Notes on a minibinder for an Lrp/AsnC family regulator

The surface this binder covers is a group of short helices and their neighboring loops on an Lrp/AsnC family transcriptional regulator from Pseudomonadota. It offers an exposed tryptophan and phenylalanine, a scattering of charged side chains, and stretches of backbone available for hydrogen bonding. All structures and binding outcomes here come from prediction, and none has been measured.

Target sequence: MEAAEQVPELSAQDKKILKALQEDGRLSNADLAKKVGLSPSACWNHTRRLFDSGVIKGVHALVDPKAVQRETAVLVGIVLDRSTQDSFADFAKAARALPQVLECFLVAGEVDYFLKIRVRDLNAFNRFHSEKILALPGVRQVRTFFVLDEIKTDGLLAF

Starting binder, 91 residues: SDDENLTEEQRGERPRHLSLGMMLRNDAMDIMEAIAKGGDLDEIIEDYKDFAANAQEYVEDYKDSPSSAVNAMLQELADLIPEVLGLILAQ

Backbone model:
């Protein structure tokens, strides 16, 4: 009878909290409350709900790929063999398990998936491609796009 | 680690519950810093009252967590409540 089965729409106060935490995930409750114009009690109640509901997915460090020898970025388009009903699920499961694959998107178009991959260098990519990408279930074609420059990364959501 | 005792859902909740606890711990640290710097006692008392209420709510809300990391955070916050009060009363 209440909207317990549906996610409630975010209030203007919720959005202010989300924007502030996108910029600095380490704010204390008092500093957050001051920044968004709420009492500490109200801020705590809103923020707790945003974390508990999963609207805030987590708080993590951003790591410079160069500092950890993962400078080379490659986008890979995958075309699957569509002869079985399980080929998409099998591919997705296997792709999730590869630590070099940072993002995996099911897309509409001539490729089925795009992967964002980080490795040390081009030689590491060639080994990863031959040993892991081509071994992924159902792969029929692989289209490789080497990233030459990263113009914008780690963008914050506007809302 | 306490991962072996947690469901997949509980493992996903652990970082979020810890982040909330750390926000309150930062409130306590800020209050203790203000005391050490000779800050305005009336403001310190108001900040403490807010911290204590929120920390008590955290302790109550997550007291049954199966995560050992969350339980350590609960204990740390529960200990900070009387510790910070003691510093205020020593003023």
């Amino acid at each position: 009878m209440e909207a317990a089965e549906q996610v409630p729409e975010l209030s203007a106060q919720d959005k202010k909290i989300l924007k502030a935490l996108q910029e600095d995930g380490r704010l204390s409750n008092a500093d957050l409350a001051k920044k968004v114009g709420l009492s500490p009690s109200a801020c705590w109640n809103h923020t707790r709900r945003l974390f508990d509901s999963g609207v805030i997915k987590g708080v993590h460090a951003l790591v410079d790929p160069k500092a950890v020898q993962r400078e080379t970025a490659v986008l890979v388009g995958i075309v699957l063999d569509r002869s079985t009903q399980d080929s998409f699920a099998d591919f997705a499961k296997a792709a999730r398990a590869l630590p070099q694959v940072l993002e995996c998107f099911l897309v509409a178009g001539e490729v089925d998936y795009f992967l964002k991959i980080r490795v040390r260098d081009l030689n590491a990519f060639n080994r990863f491609h031959s040993e892991k990408i081509l071994a992924l279930p159902g792969v029929r074609q692989v289209r490789t796009f080497f990233v030459l420059d990263e113009i914008k990364t780690d963008g914050l959501l506007a809302f | 680690s306490d991962d072996e005792n947690l469901t997949e859902e509980q493992r996903g909740e652990r970082p979020r519950h810890l982040s909330l606890g750390m926000m309150l711990r930062n409130d306590a640290m800020d209050i203790m810093e203000a005391i050490a710097k000779g800050g305005d006692l009336d403001e310190i008392i108001e900040d403490y009252k807010d911290f204590a209420a929120n920390a008590q709510e955290y302790v109550e809300d997550y007291k049954d967590s199966p995560s050992s990391a969350v339980n350590a955070m609960l204990q740390e916050l529960a200990d900070l409540i009387p510790e910070v009060l003691g510093l205020i009363l020593a003023q």

The starting binder meets the target mainly with two helices. On the first, R16, S19, L20, M23 and L24 cover a patch that includes the target's W44, T47, F51 and V59, while N26 and D27 hydrogen bond along the target's R26 to A30. On the second, D50, N54, E57, Y58, D61 and Y62 run past the target's P40, W44, R48 and D52. Each variant is made from the best design so far, called the baseline, and compared with it. Changes always refer to binder residues.

With L20Y+E57I+Y58F+D61Y, the binder is predicted to grip the target worse. In the baseline, L20 nestles among the target's W44, T47, R48 and F51, Y58 lies against the target's W44, and both E57 and D61 form salt bridges with the target's R48. The variant cannot be placed reliably on the target. Removing both acidic partners of the arginine while enlarging a central side chain could well be costly, but the four changes cannot be judged separately.

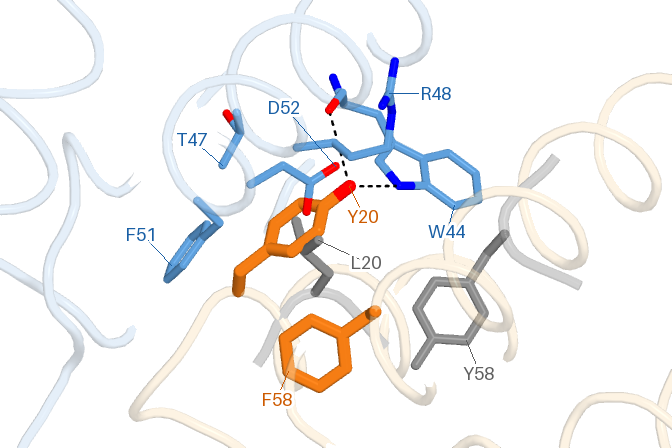
L20Y and Y58F beside the target's W44, T47, R48, F51 and D52, with old side chains in gray, new ones in orange and target residues in blue. Each close-up shows one of several predicted models, with close polar atoms joined by dashes; the text counts only contacts that most of the models share.

In silico, Y62F should lower affinity for the target. The binder's Y62, on the second helix, hydrogen bonds to the target's D52. Phenylalanine keeps the ring but lacks the hydroxyl, and no dependable pose emerges. The likely reading is that a polar tip is useful beside this carboxylate.

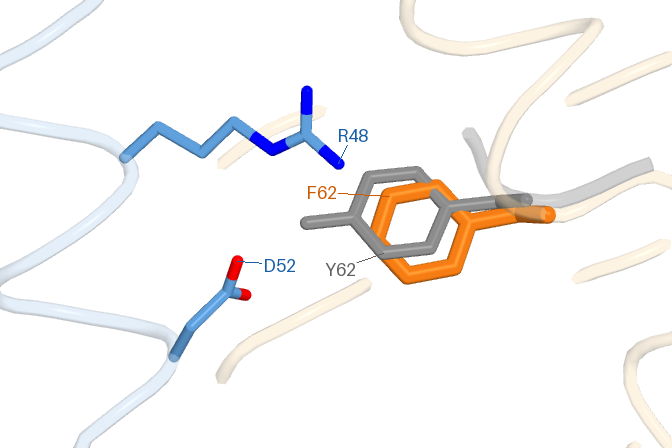
Y62F with the target's R48 and D52.

The R16N+L20Y+D27L+D61N combination seems to hurt predicted binding. The binder's R16 lies along the target's F51, G54 and K57 and hydrogen bonds to the backbone of F51, while the binder's D27 bonds to the target's S28 and the backbone of N29 and A30. Asparagine has less reach than arginine, and leucine has no side-chain hydrogen bonding. With positions 20 and 61 also altered and the binding mode uncertain, no single cause can be picked out.

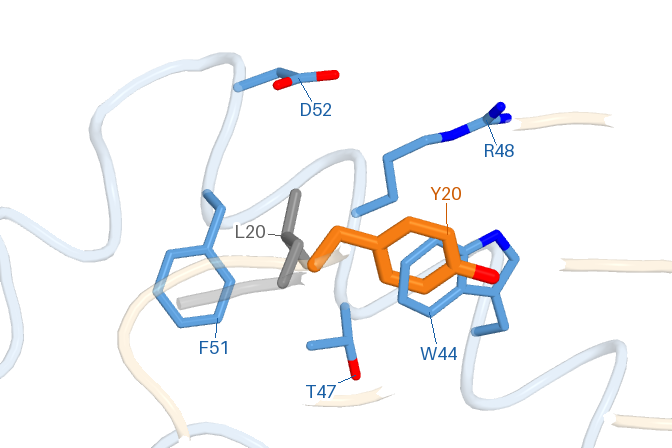
L20Y near the target's W44, T47, R48, F51 and D52, with the variant laid onto the earlier design's pose.

Once L20I is made, the modelled interaction with the target is undermined. Isoleucine matches leucine in size and hydrophobicity, but it branches closer to the backbone and is somewhat less comfortable in a helix. The model no longer settles on a pose, which suggests that the space among the target's W44, T47, R48 and F51 is sensitive to shape.

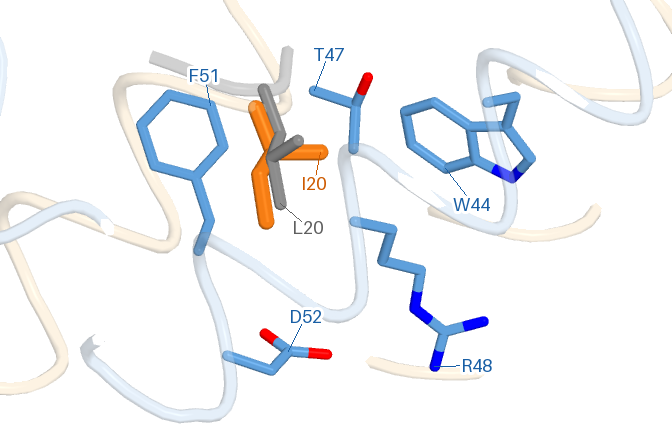
L20I among the target's W44, T47, R48, F51 and D52.

For L24Y+D27L+D50L+Y62H, the direction of predicted binding is downward. In the baseline, L24 touches the target's W44 and D50 touches the target's P40. The variant also gives up the hydrogen-bonding carboxylate of D27 and shortens the ring that reaches the target's D52. Its placement is unreliable, so any benefit of leucine beside the target's proline cannot be seen. The starting design remains the baseline.

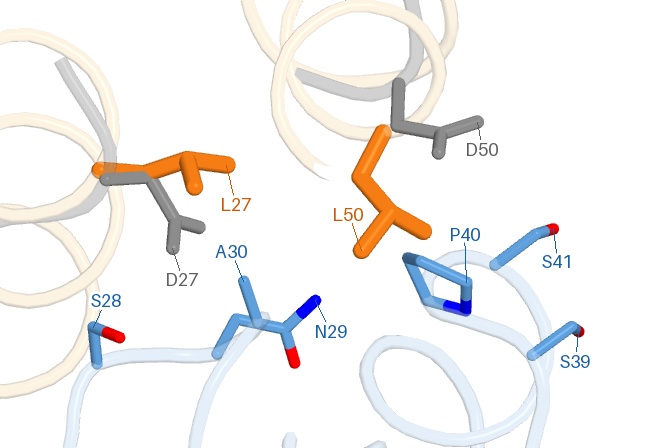
D27L and D50L near the target's S28 to A30 and S39 to S41, with the variant laid onto the earlier design's pose.

Of the baseline and the N54F variant, the better predicted binder is the variant, by a wide margin. On the second helix, N54 touches only the target's W44, whereas F54 spreads across the target's P40, S41 and W44. An aromatic ring suits both proline and tryptophan, and it probably buries surface that the small amide leaves open.

The rest of the interface adjusts. The binder's S19 gains a hydrogen bond to the backbone of the target's V59, and M23 reaches the target's L21 and S28. The binder's D27 loses its bond to the target's S28, and Y58 comes away from the target's W44. N54F is carried forward as the new baseline.

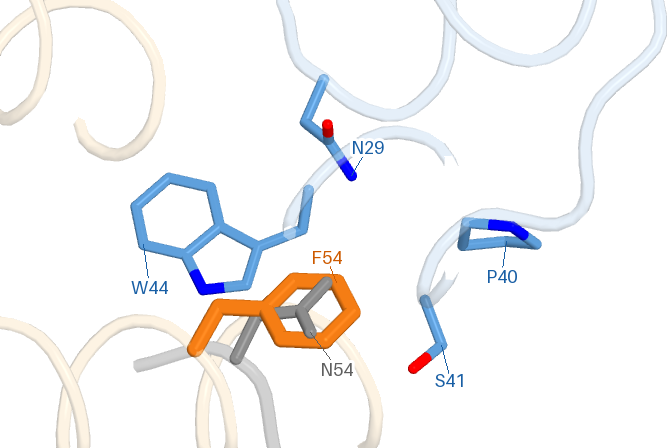
N54F with the target's N29, P40, S41 and W44.

With L20W, the binder is expected to grip the target far worse. The baseline's L20 rests against the target's W44, R48 and F51, and the tryptophan version finds no convincing pose. The indole is probably too large for this space. Together with the isoleucine result, this points to a need for leucine's particular shape, since other hydrophobic side chains do not stand in for it.

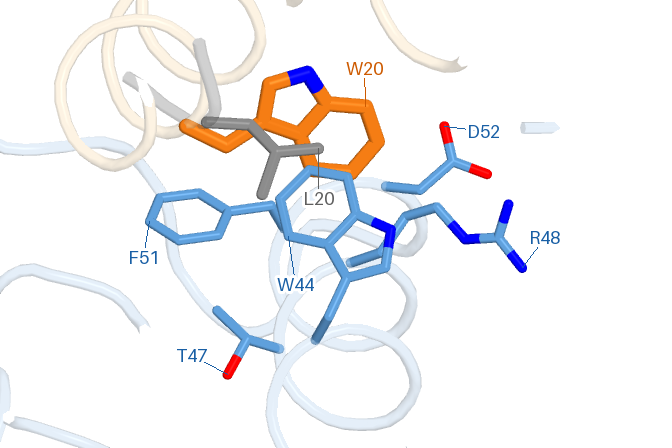
L20W among the target's W44, T47, R48, F51 and D52.

In silico, L24F should sharply lower affinity for the target. The binder's L24 contacts the target's W44 from the first helix, and with phenylalanine in its place the docking becomes uncertain. The same tryptophan already has the binder's F54 against it, so there may be no room for a rigid ring at position 24.

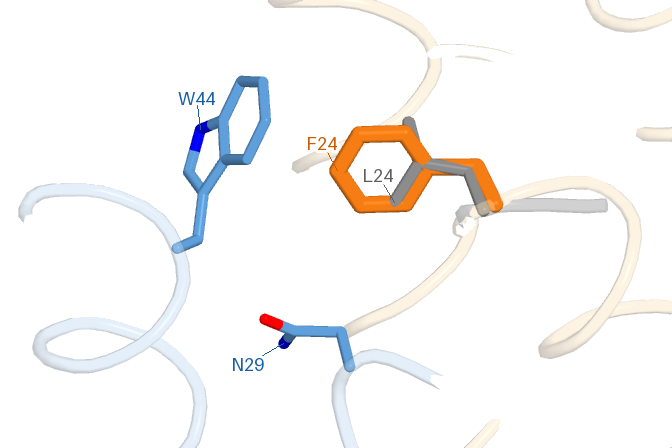
L24F with the target's N29 and W44.

The D27S change seems to hurt predicted binding badly. The binder's D27 sits against the target's S28 and N29 and hydrogen bonds to the backbone of N29 and A30. These residues begin a helix, where free backbone NH groups welcome a negative charge. Serine is shorter and neutral, and it yields no trustworthy pose, plausibly because it cannot cap the helix in the same way.

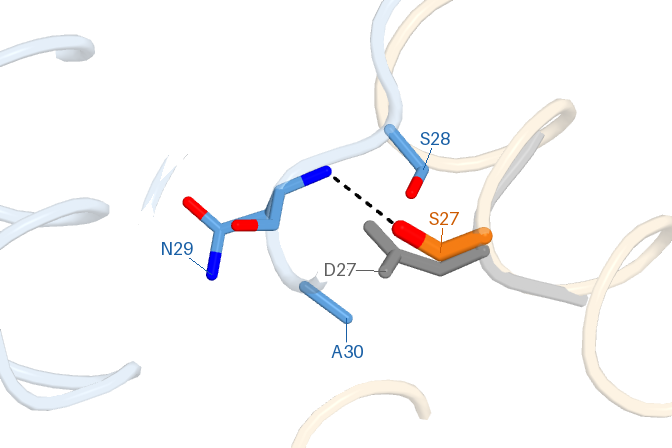
D27S with the target's S28, N29 and A30.

Once G12P+Q56K+E57D+D61N is made, the computed interaction is strengthened. Binder positions 12 and 56 have no lasting contact with the target before or after. The shorter D57 keeps both the hydrogen bond to the target's W44 and the salt bridge with the target's R48. N61 gives up the other salt bridge and only grazes that arginine, so one acidic partner appears to be enough here.

Elsewhere, the binder's H17 gains a hydrogen bond to the target's D52, Y58 returns to the target's W44, and S19 loses its bond to the target's V59. No one change can be credited, and all four enter the baseline.

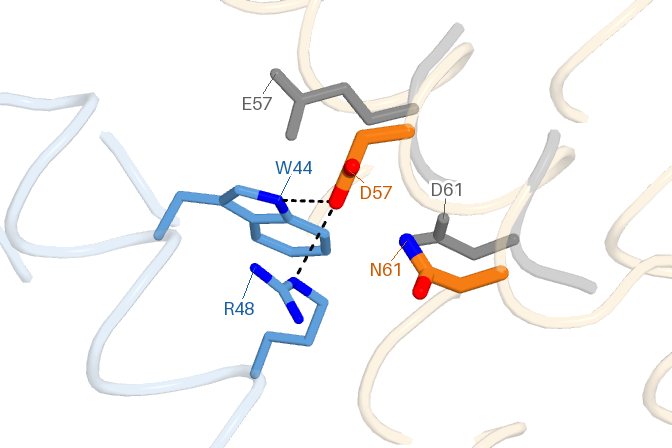
E57D and D61N with the target's W44 and R48.

For D3Q+E8V+R11E+M23S, predicted binding moves downward. The baseline's M23 reaches the target's L21, S28, N29, L32 and T47, while serine reaches only S28. In the binder's opening loop, D3 loses a glancing touch on the target's R70 and E8 loses contact with the target's A97. Position 11 stays off the interface. The target's S28 also trades a hydrogen bond with the binder's D30 for one with D27. Losing methionine's long, flexible side chain is the likeliest cause, though it is not tested alone.

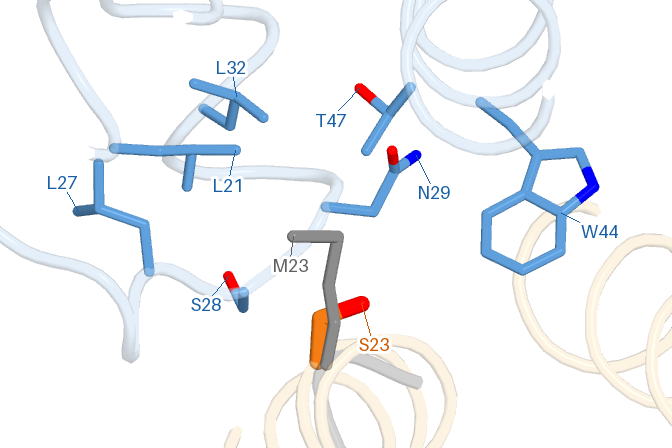
M23S with the target's L21, L27, S28, N29, L32, W44 and T47.

Between the baseline and the P15D variant, the better predicted binder is the variant. Neither proline nor aspartate at this position makes steady contact with the target, and the only difference noted is that the binder's R16 loses a hydrogen bond to the backbone of the target's D52. The contacts do not explain the gain. Proline disrupts helical hydrogen bonding, so replacing it may steady the first helix. P15D joins the baseline.

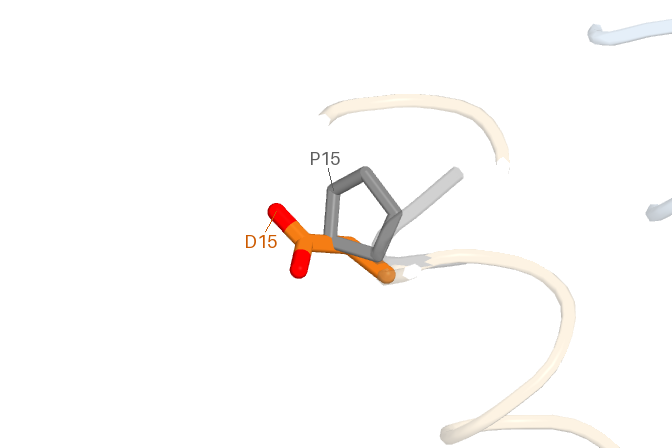
P15D, with no target residue close enough to be drawn.

With R16I+S19D+D27E+N61Y, the binder is predicted to hold the target less well. Its I16 touches the target's F51, I56 and K57 but cannot make arginine's hydrogen bond to the F51 backbone. Its D19 bonds to the backbone of the target's V59 but leaves F51, and E27 keeps the bonds to the target's N29 and A30 while losing the packing against S28 and N29. The binder's Y61 now lies against the target's R48 and hydrogen bonds to it, F54 picks up the target's N29, and L20 leaves the target's T47. The new contacts apparently do not repay the losses along the first helix, although the changes are not separated.

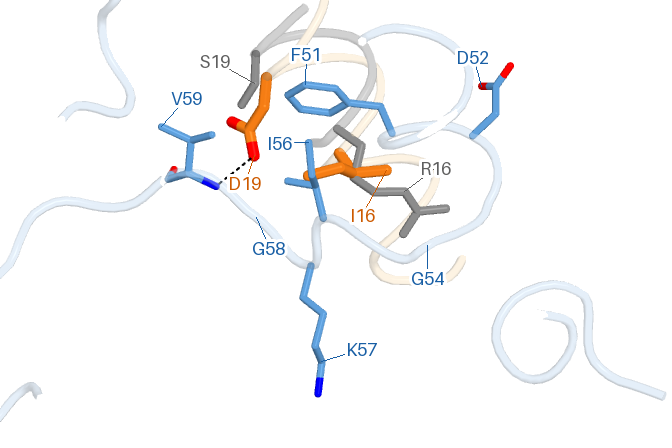
R16I and S19D with the target's F51, D52, G54 and I56 to V59.

In silico, L24Y+D30N+N61E+Y62I should greatly lower affinity. The baseline's D30 hydrogen bonds to the target's S28 but sits near the like charge of the target's D31, so asparagine might relieve some repulsion, and E61 could in principle pair with the target's R48. Without a credible pose, neither idea can be checked. The variant also puts a ring at position 24 and removes Y62, which now rests against the target's D52. Both resemble single changes that lowered predicted binding.

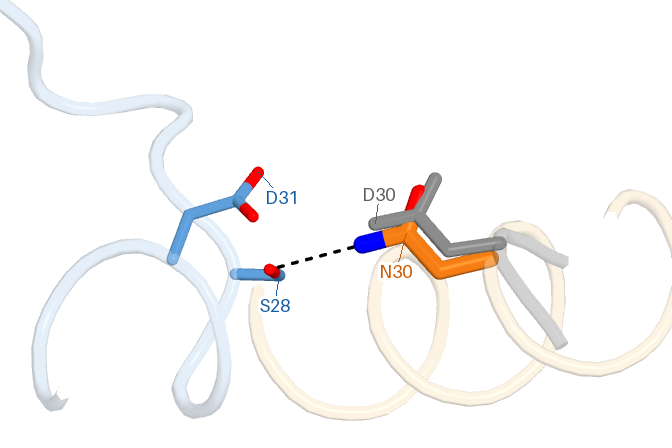
D30N with the target's S28 and D31.

The S19D+M23D+N26Q+Y62A combination seems to hurt predicted binding severely, and no clear pose results. It places acids where S19 meets the target's F51 and V59 and where M23 meets the target's L21, S28, N29 and T47. It also lengthens N26, which bonds to the backbone of the target's R26, and removes the ring beside the target's D52. Burying charge against hydrophobic residues is a plausible cost, but the blame cannot be divided.

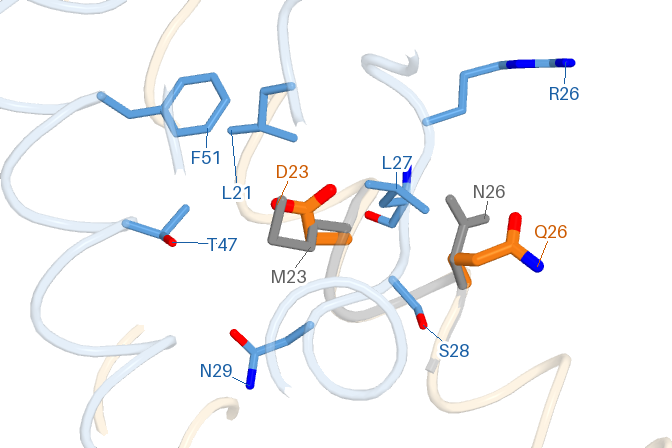
M23D and N26Q near the target's L21, R26 to N29, T47 and F51, with the variant laid onto the earlier design's pose.

The best design overall carries G12P+P15D+N54F+Q56K+E57D+D61N. It is predicted to bind far better than the starting binder, and its interface is modelled with confidence.

Final binder: SDDENLTEEQRPERDRHLSLGMMLRNDAMDIMEAIAKGGDLDEIIEDYKDFAAFAKDYVENYKDSPSSAVNAMLQELADLIPEVLGLILAQ

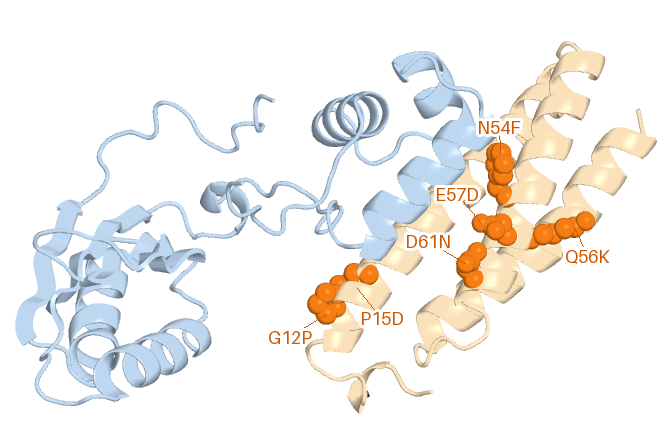
The whole final complex, with the target in pale blue, the binder in pale orange and the side chains that differ from the start as orange spheres.

The predictions favor a binder that surrounds the target's W44 and caps the helix at the target's N29 and A30. The clearest support is for phenylalanine at binder position 54, across the target's P40, S41 and W44, with leucines at 20 and 24, aspartate at 27 and tyrosine at 62 beside the target's D52. Evidence from combined changes also favors a long hydrophobic side chain at 23, arginine at 16 along the target's F51, and an acid at 57 for the target's W44 and R48, while position 61 can be neutral. Away from the interface, aspartate is preferred to proline at 15. The predictions argue against rings at 20 or 24, isoleucine at 20, serine at 27 and losing the hydroxyl at 62, and more tentatively against short polar or acidic side chains at 23.